Interviewer: How does an antibody grip a surface where acidic side chains, which are costly to pull out of water, lie among aromatic and aliphatic patches and a glycine-rich loop? That is the problem at this site on a DUF4926 domain-containing protein.

The target sequence is: MEFNQYDVVKVLEIHNPEKLKGCGSGIGYSSPKIGDIGTIVEIYTDPFLGYDIECSDEQGITKWLTTFQPSEIKMELV

The starting antibody Fv is: VH: EVQLQQSGPELVKPGASVKVSCKASGYWFTASKIYWVKQSHGKSLEWIGYIYPSDGDTSYNQKFKGKATLTVDKSSSTAFMHLNSLTSEDSAVYYCARLQKLRGKVLLYWGQGTSVTVSS VL: DIVLTQSPASLAVSLGQRATISCKASQSLLKNGINELNWYQQKPGQPPKLLIYAASRRFSAIPARFSGSGSGTDFTLNIHPVQEEDAATYYCQQSVDDAVTFGGGTKLEIK

Structure prediction before any mutation:
Amino acid sequence: MEFNQYDVVKVLEIHNPEKLKGCGSGIGYSSPKIGDIGTIVEIYTDPFLGYDIECSDEQGITKWLTTFQPSEIKMELV
Amino acid sequence: EVQLQQSGPELVKPGASVKVSCKASGYWFTASKIYWVKQSHGKSLEWIGYIYPSDGDTSYNQKFKGKATLTVDKSSSTAFMHLNSLTSEDSAVYYCARLQKLRGKVLLYWGQGTSVTVSS
Amino acid sequence: DIVLTQSPASLAVSLGQRATISCKASQSLLKNGINELNWYQQKPGQPPKLLIYAASRRFSAIPARFSGSGSGTDFTLNIHPVQEEDAATYYCQQSVDDAVTFGGGTKLEIK
Repeated sequence: MEFNQYDVVKVLEIHNPEKLKGCGSGIGYSSPKIGDIGTIVEIYTDPFLGYDIECSDEQGITKWLTTFQPSEIKMELV
Repeated sequence: EVQLQQSGPELVKPGASVKVSCKASGYWFTASKIYWVKQSHGKSLEWIGYIYPSDGDTSYNQKFKGKATLTVDKSSSTAFMHLNSLTSEDSAVYYCARLQKLRGKVLLYWGQGTSVTVSS
Repeated sequence: DIVLTQSPASLAVSLGQRATISCKASQSLLKNGINELNWYQQKPGQPPKLLIYAASRRFSAIPARFSGSGSGTDFTLNIHPVQEEDAATYYCQQSVDDAVTFGGGTKLEIK
């Protein structure tokens, strides 16, 4: 499945344990969790394909901002 | 954690050149633009230019064309700003900052700043 | 280039009161449904710190006493209630295109 910038996605699986420990970006107050709804805010292609995903709370405050390679995450369009 | 670590303070004579470094870590260095920003003492912030490390593409504020040259070294994840023909008007704190896309674009991650003092 | 005009250049506000800072743009900052206007706080000897992006979205860990509003050309940063640690200089900044520009800054003092 191909994803585009600003797609809204639901996190189904996380396959990199380091991404469960906290926000790798240093941004936010929680770690990514299964079931989270996020927005793909940027797609990187160099050096690798990667998705920058931001999950915000109801007030618009970033809960986490994390870069995932396709192999590190399973997600679906919402 | 994303970090931008800049080189230390510079005290230089008029007419000299200086090269400021900005070492990036915690993200894919080639993924986003690095901006350089000047702040003279007691004054506002003024963009100098940016470089996109992936392909070396640069764009400059017209005021700084001929004054500043931006380069990167991908192997060391380091961006550089070279300032030539320095005068007292070039005395300032210089920042590197990484552009982040969220809702719109922001300069989210900033280096700690490099003080350049040009004195006769 | 897009010019951002901040007012006032400085203000002094009592603890617990409201500080209101204006930023006016020489042209609309609305691009693709997003107001490309950000607010930063800067304390002496430190780089700018992001407070608000897209005119009104509070960045992570920024206290609720900071709020942004406005659209198009007229934008406002509000700080209420003002606390001692809010003494700083505040800048608006636009990113409509690659030629980012900043406002002249507003120095907030606590009286």

Designer: It needs polar partners for the acids and a close fit to the nonpolar patches. The structures and binding effects I describe are all computed predictions, and however plausible, none is measured. Numbering runs sequentially along each chain, not by an antibody scheme.

Interviewer: The first step is Y to F at heavy-chain position 109, in CDR-H3. What happens?

Designer: Predicted binding is about level with the parent, meaning the best design so far, so tyrosine stays. Either ring rests against target I27, which suggests the hydroxyl adds little. Neighbouring heavy-chain L108 loses its own contact with that isoleucine.

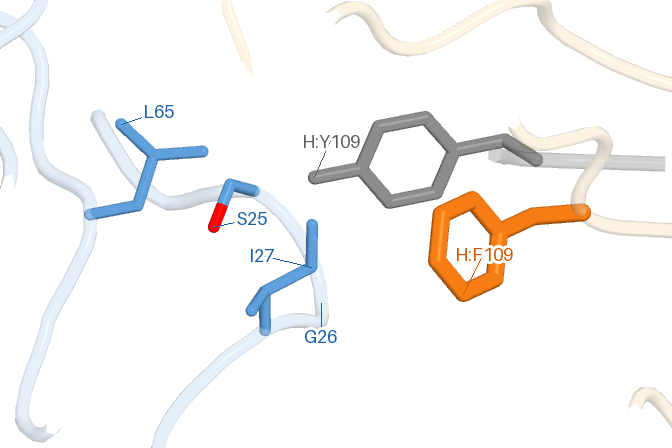
Y to F at heavy-chain position 109, with the old side chain gray, the new one orange, and target S25, G26, I27 and L65 blue. The close-ups each come from a single predicted structure, whose polar contacts are dashed; only those that persist from model to model count as bonds in the text.

Interviewer: What about R to N at heavy-chain positions 98 and 103, with Y to A at 109?

Designer: That is predicted to weaken binding greatly. In the parent, heavy-chain R98 hydrogen-bonds to target Y44, R103 forms a salt bridge with target E54, and Y109 covers target I27. Shorter, neutral side chains probably cannot do those jobs, but the variant has no reliable placement, and the blame cannot be divided.

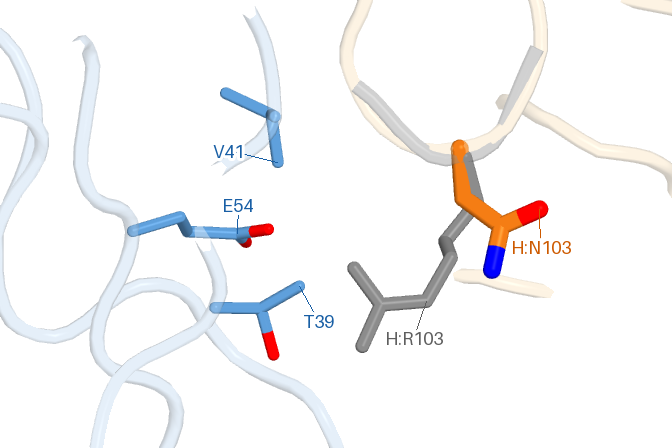
R to N at heavy-chain position 103, overlaid on the parent's pose, with target T39, V41 and E54.

Interviewer: And A to G at heavy-chain position 31, in CDR-H1?

Designer: This substitution is predicted to strengthen binding, and it is carried forward. Alanine sits against target Y44, whereas glycine only grazes target E42, Y44 and D46. Less contact does not explain a gain, though extra room or backbone freedom may help the loop settle.

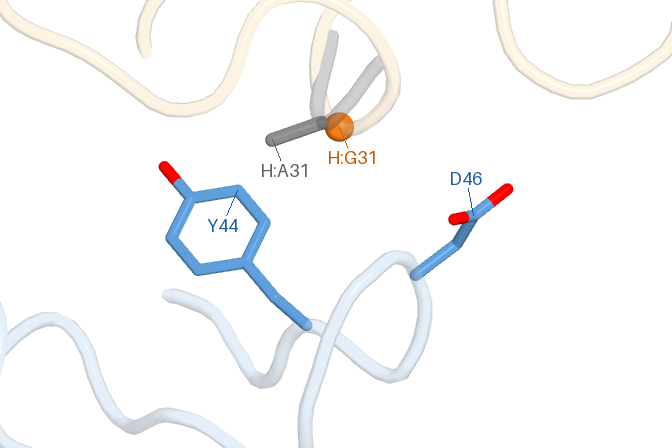
A to G at heavy-chain position 31, beside target Y44 and D46.

Interviewer: Next the heavy chain takes S to A at position 32, R to F at 98 and R to M at 103.

Designer: Modelled binding weakens sharply, with no trustworthy pose. In this parent, heavy-chain S32 only brushes target Y44, and R103 now just skims target T39. Phenylalanine cannot make the hydrogen bond from heavy-chain R98 to target Y44, and removing positive charge near an acidic surface may also hurt.

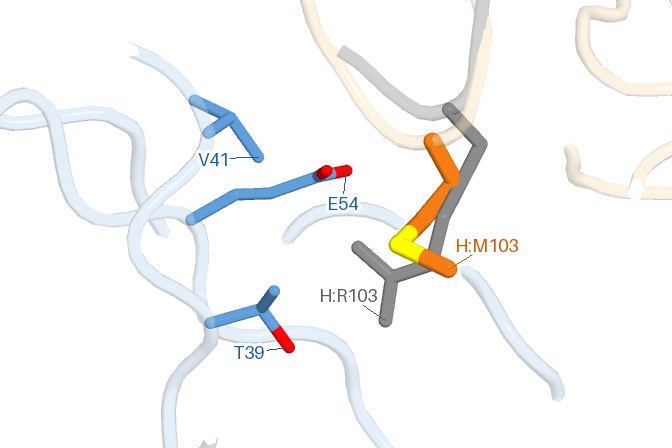
R to M at heavy-chain position 103, with target T39, V41 and E54.

Interviewer: How about G to E at heavy-chain position 104, Y to T at heavy-chain 109, and R to Q at light-chain 57?

Designer: Together they are predicted to weaken binding severely. The parent's glycine lightly touches target Y6, its tyrosine lies on target I27, and its arginine grazes target S56 and G60. A more negative binder and a missing ring are plausible causes, but the complex is too uncertain to tell.

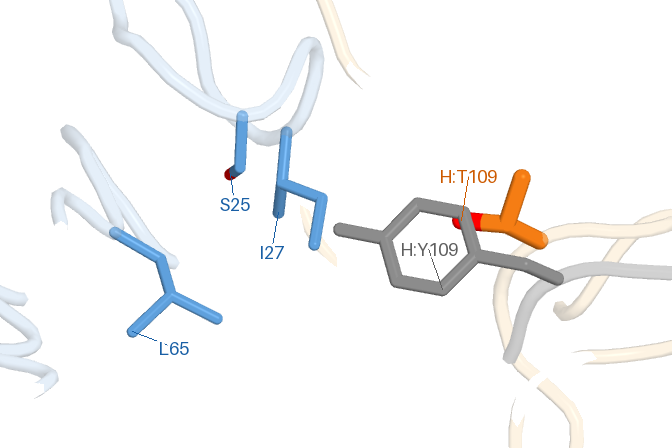
Y to T at heavy-chain position 109, with target S25, I27 and L65.

Interviewer: What does T to V at heavy-chain position 30 do?

Designer: It is predicted to weaken binding. This CDR-H1 threonine hydrogen-bonds to both the backbone and side chain of target D46. Valine is similar in size and still touches the aspartate, but offers a methyl in place of the hydroxyl, so the lost bonding is the likely cost.

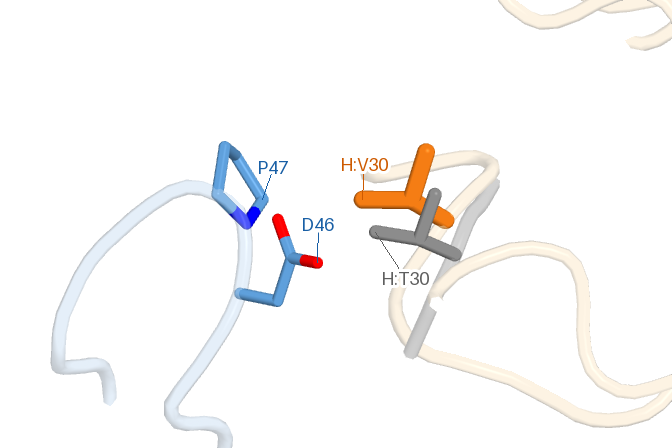
T to V at heavy-chain position 30, beside target D46 and P47.

Interviewer: Take R to P at heavy-chain position 103, G to F at heavy-chain 104, and S to R at light-chain 60.

Designer: Much weaker binding is expected, and no dependable pose emerges. The CDR-H3 pair hardly contacts the target in the parent, but adding proline and removing glycine could reshape the loop. Light-chain S60 hydrogen-bonds to the backbone of target G28 and T62, where arginine may be too long.

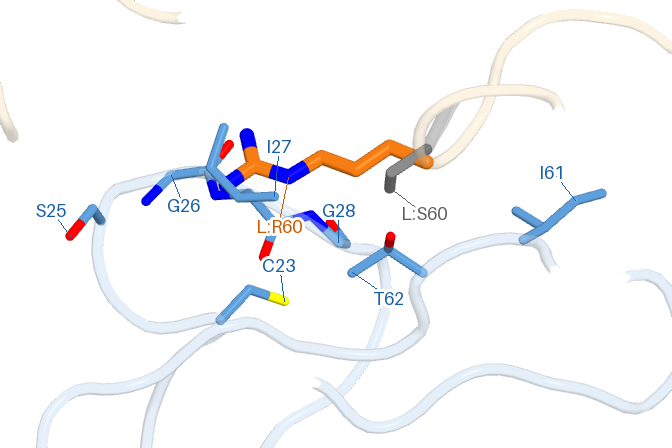
S to R at light-chain position 60, overlaid on the parent's pose, with target I27, G28, I61 and T62.

Interviewer: And T to N at position 30, R to I at 103 and G to R at 104, all heavy-chain?

Designer: These are predicted to weaken binding by a wide margin. The threonine that bonds to target D46 is replaced, and CDR-H3 loses a flexible glycine. Either could matter, but without a credible pose the contacts cannot settle it.

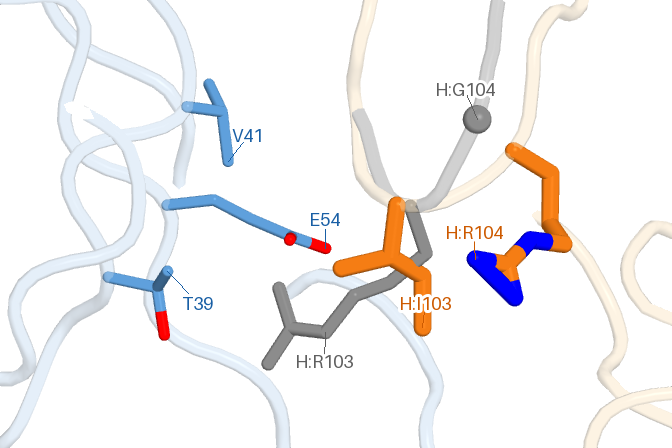
R to I at heavy-chain position 103 and G to R at 104, with target T39, V41 and E54.

Interviewer: What follows from S to K at heavy-chain position 54, R to N at heavy-chain 103, and S to H at light-chain 60?

Designer: Computed binding weakens greatly, and the pose shifts. In CDR-H2, lysine hydrogen-bonds to target T45, where serine bonds to target D46. The asparagine scarcely reaches target E54. Histidine leans on target I27 and G28 and keeps the backbone bond to G28, but loses the one to T62. The new contacts apparently do not repay what is lost.

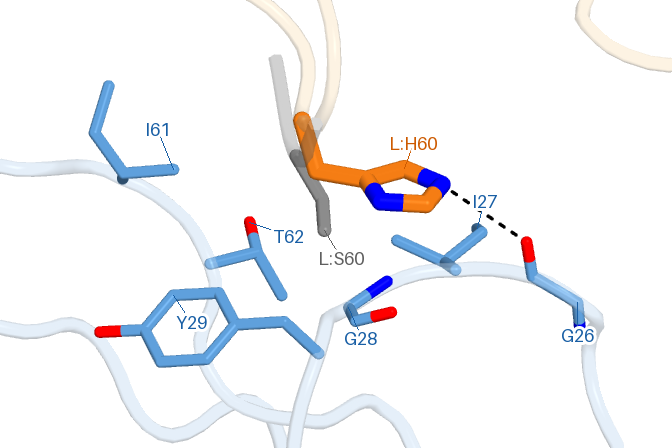
S to H at light-chain position 60, with target I27, G28, I61 and T62.

Interviewer: What about S to G at light-chain position 60 alone?

Designer: Predicted binding is essentially unchanged, and the parent stays. The hydrogen bonds to the backbone of target G28 and T62 disappear, as does the salt bridge from heavy-chain K101 to target E42. This CDR-L2 serine therefore seems less important than its contacts suggest.

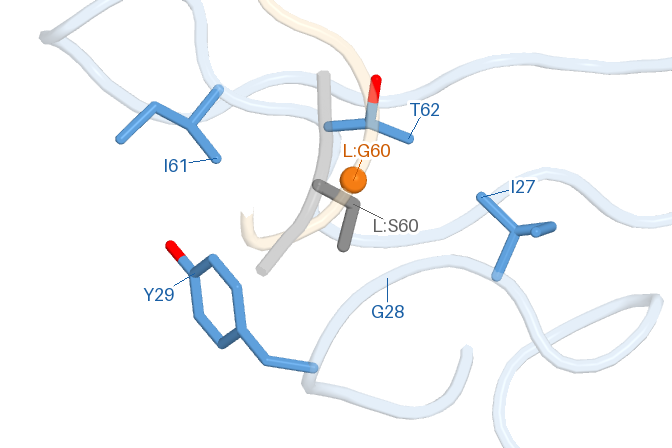
S to G at light-chain position 60, with target I27, G28, Y29, I61 and T62.

Interviewer: And G to L at heavy-chain position 31?

Designer: Leucine is predicted to weaken binding. It gains contact with target Y44 and F48, but heavy-chain W28 loses its packing against target Y44, P47 and L49. Since glycine also outperforms alanine, I infer that a side chain here gets in the way, in leucine's case by competing with the tryptophan.

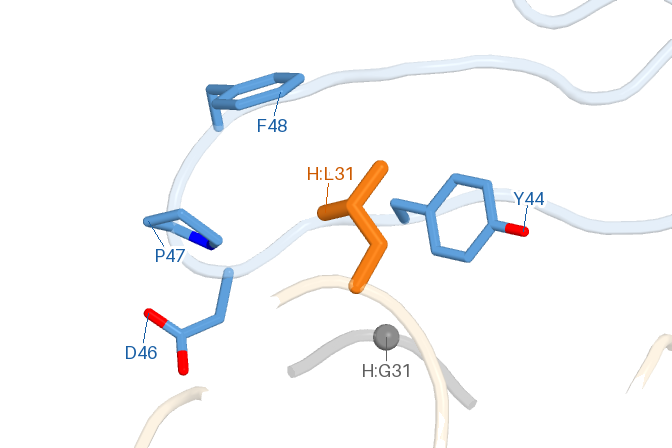
G to L at heavy-chain position 31, with target Y44, D46, P47 and F48.

Interviewer: Now W to Y at heavy-chain position 28, Q to W at heavy-chain 100, and Y to F at light-chain 53.

Designer: The prediction is far weaker binding, with no well-defined pose. In the parent, the tryptophan spreads over target Y44, P47, F48, L49, G50 and Q69. The glutamine hydrogen-bonds to target D52, and the framework tyrosine to target E54. A smaller ring, added bulk and a missing hydroxyl could each contribute.

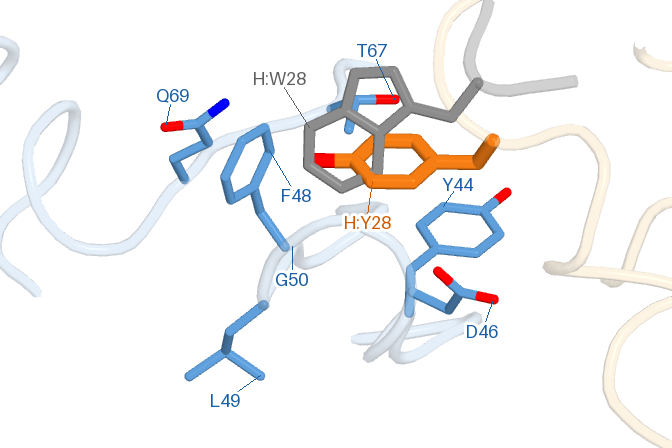
W to Y at heavy-chain position 28, with target Y44, F48, L49, G50 and Q69.

Interviewer: How do W to F at heavy-chain position 28, S to D at heavy-chain 32, and S to T at light-chain 60 fare?

Designer: They are predicted to weaken binding. Phenylalanine keeps much of the tryptophan's patch, and threonine retains the backbone bond to target G28. The aspartate, however, lands near target E42, so repulsion is a suspect, though this step does not isolate it. Target D46 also trades a hydrogen bond from heavy-chain S54 for a salt bridge with heavy-chain K74.

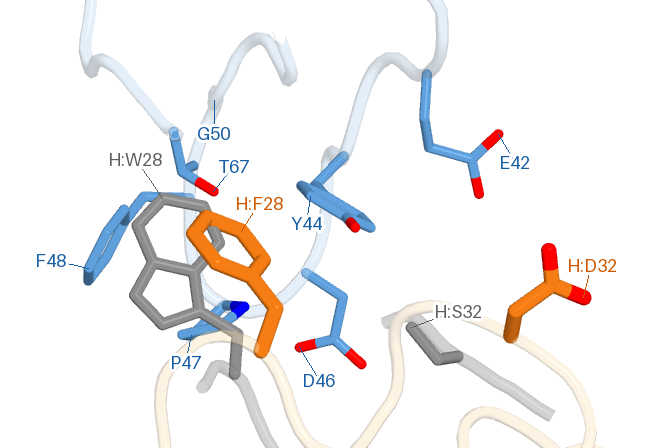
W to F at heavy-chain position 28 and S to D at 32, with target E42, Y44, P47 and F48.

Interviewer: What about S to L at heavy-chain position 32, with Y to N at light-chain 53 and F to W at light-chain 59?

Designer: This set is predicted to strengthen binding, and the variant becomes the parent. Leucine packs against target Y44, which serine only brushes, and the larger tryptophan spans target T62 as well as I27. Heavy-chain Y27 now meets target C23, and heavy-chain W28 forms a backbone-to-backbone hydrogen bond with target G22.

There are losses too: the asparagine gives up tyrosine's bond to target E54, heavy-chain R98 its bond to target Y44, and light-chain S60 its bond to target G28. Better packing plausibly outweighs these, but no single substitution can take the credit.

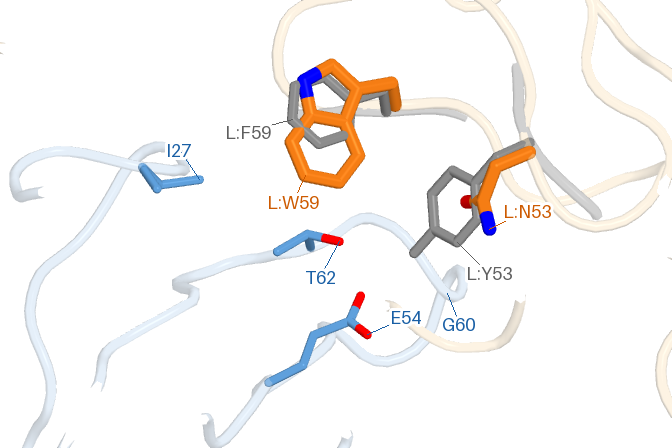
F to W at light-chain position 59 and Y to N at 53, with target I27, E54, G60 and T62.

Interviewer: And R to S at light-chain position 57?

Designer: That alone is predicted to weaken binding greatly. In the new parent, this CDR-L2 arginine forms a salt bridge with target E54 and hydrogen-bonds to target S56, T62 and the backbone of G60. Serine merely grazes G60, presumably lacking the reach and charge for that network. The bond from heavy-chain W28 to target G22 goes too.

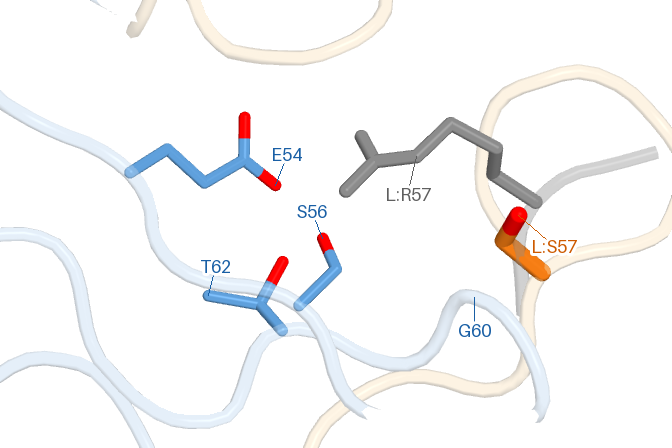
R to S at light-chain position 57, with target E54, S56, G60 and T62.

Interviewer: What does Y to S at heavy-chain position 27 do?

Designer: Binding is expected to weaken steeply. Tyrosine rests on target C23, while serine finds no lasting contact. Next door, heavy-chain W28 loses target G22 and P47, despite gaining a bond to the backbone of target F48. The tyrosine may help hold its neighbour in place.

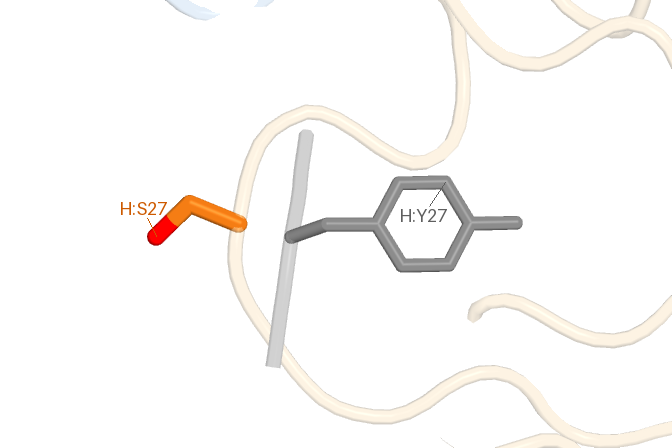
Y to S at heavy-chain position 27, with the parent overlaid on the variant's pose.

Interviewer: Consider G to A at position 31, L to S at 32 and K to R at 101, all heavy-chain.

Designer: The combination is predicted to weaken binding greatly. Arginine keeps lysine's salt bridge with target E42. Alanine touches target Y44 and heavy-chain R98 bonds to it again, but serine loses leucine's packing there, and heavy-chain W28 lets go of target G22. That points toward the CDR-H1 reversions, without clearing the arginine.

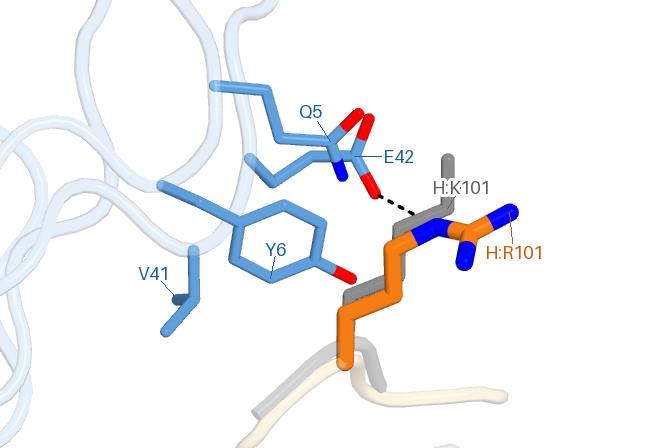
K to R at heavy-chain position 101, with target Q5, Y6, V41 and E42.

Interviewer: Which design comes out best?

Designer: The one with A to G at heavy-chain position 31, S to L at heavy-chain 32, Y to N at light-chain 53 and F to W at light-chain 59. It is predicted to bind far more strongly than the start, with moderate confidence in the modelled interface.

Its sequence is: VH: EVQLQQSGPELVKPGASVKVSCKASGYWFTGLKIYWVKQSHGKSLEWIGYIYPSDGDTSYNQKFKGKATLTVDKSSSTAFMHLNSLTSEDSAVYYCARLQKLRGKVLLYWGQGTSVTVSS VL: DIVLTQSPASLAVSLGQRATISCKASQSLLKNGINELNWYQQKPGQPPKLLINAASRRWSAIPARFSGSGSGTDFTLNIHPVQEEDAATYYCQQSVDDAVTFGGGTKLEIK

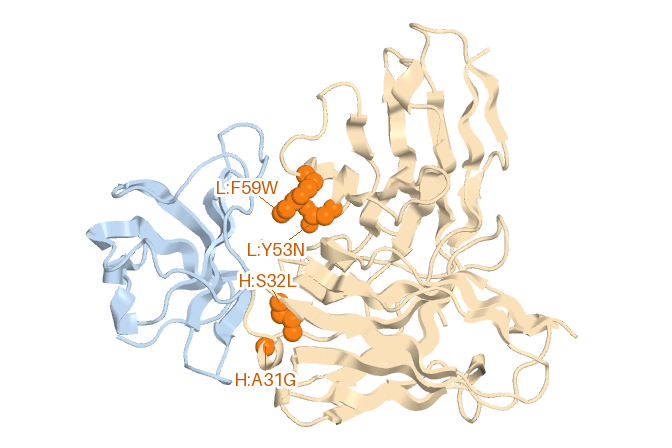
The whole final complex, with the target pale blue, the binder pale orange, and side chains that differ from the start as orange spheres.

Interviewer: So what does this target want from a binder?

Designer: In CDR-H1, the predictions favor heavy-chain Y27 on target C23, a broad ring at heavy-chain 28 reaching from target G22 to Y44 and F48, and glycine at heavy-chain 31. They also favor heavy-chain L32 on target Y44 and light-chain W59 on target I27 and T62, as a set with light-chain N53.

Around that packing, the acids get partners, most clearly light-chain R57 for target E54. Heavy-chain K101, Q100 and S54 serve target E42, D52 and D46 respectively, though none is tested alone. Threonine is preferred to valine at heavy-chain 30, while heavy-chain 109 tolerates phenylalanine and light-chain 60 tolerates glycine.

The predictions argue against bulk at heavy-chain 31 and against trimming heavy-chain Y27 or light-chain R57 to serine. More tentatively, they disfavor an acid at heavy-chain 32 and replacing several CDR-H3 residues at once.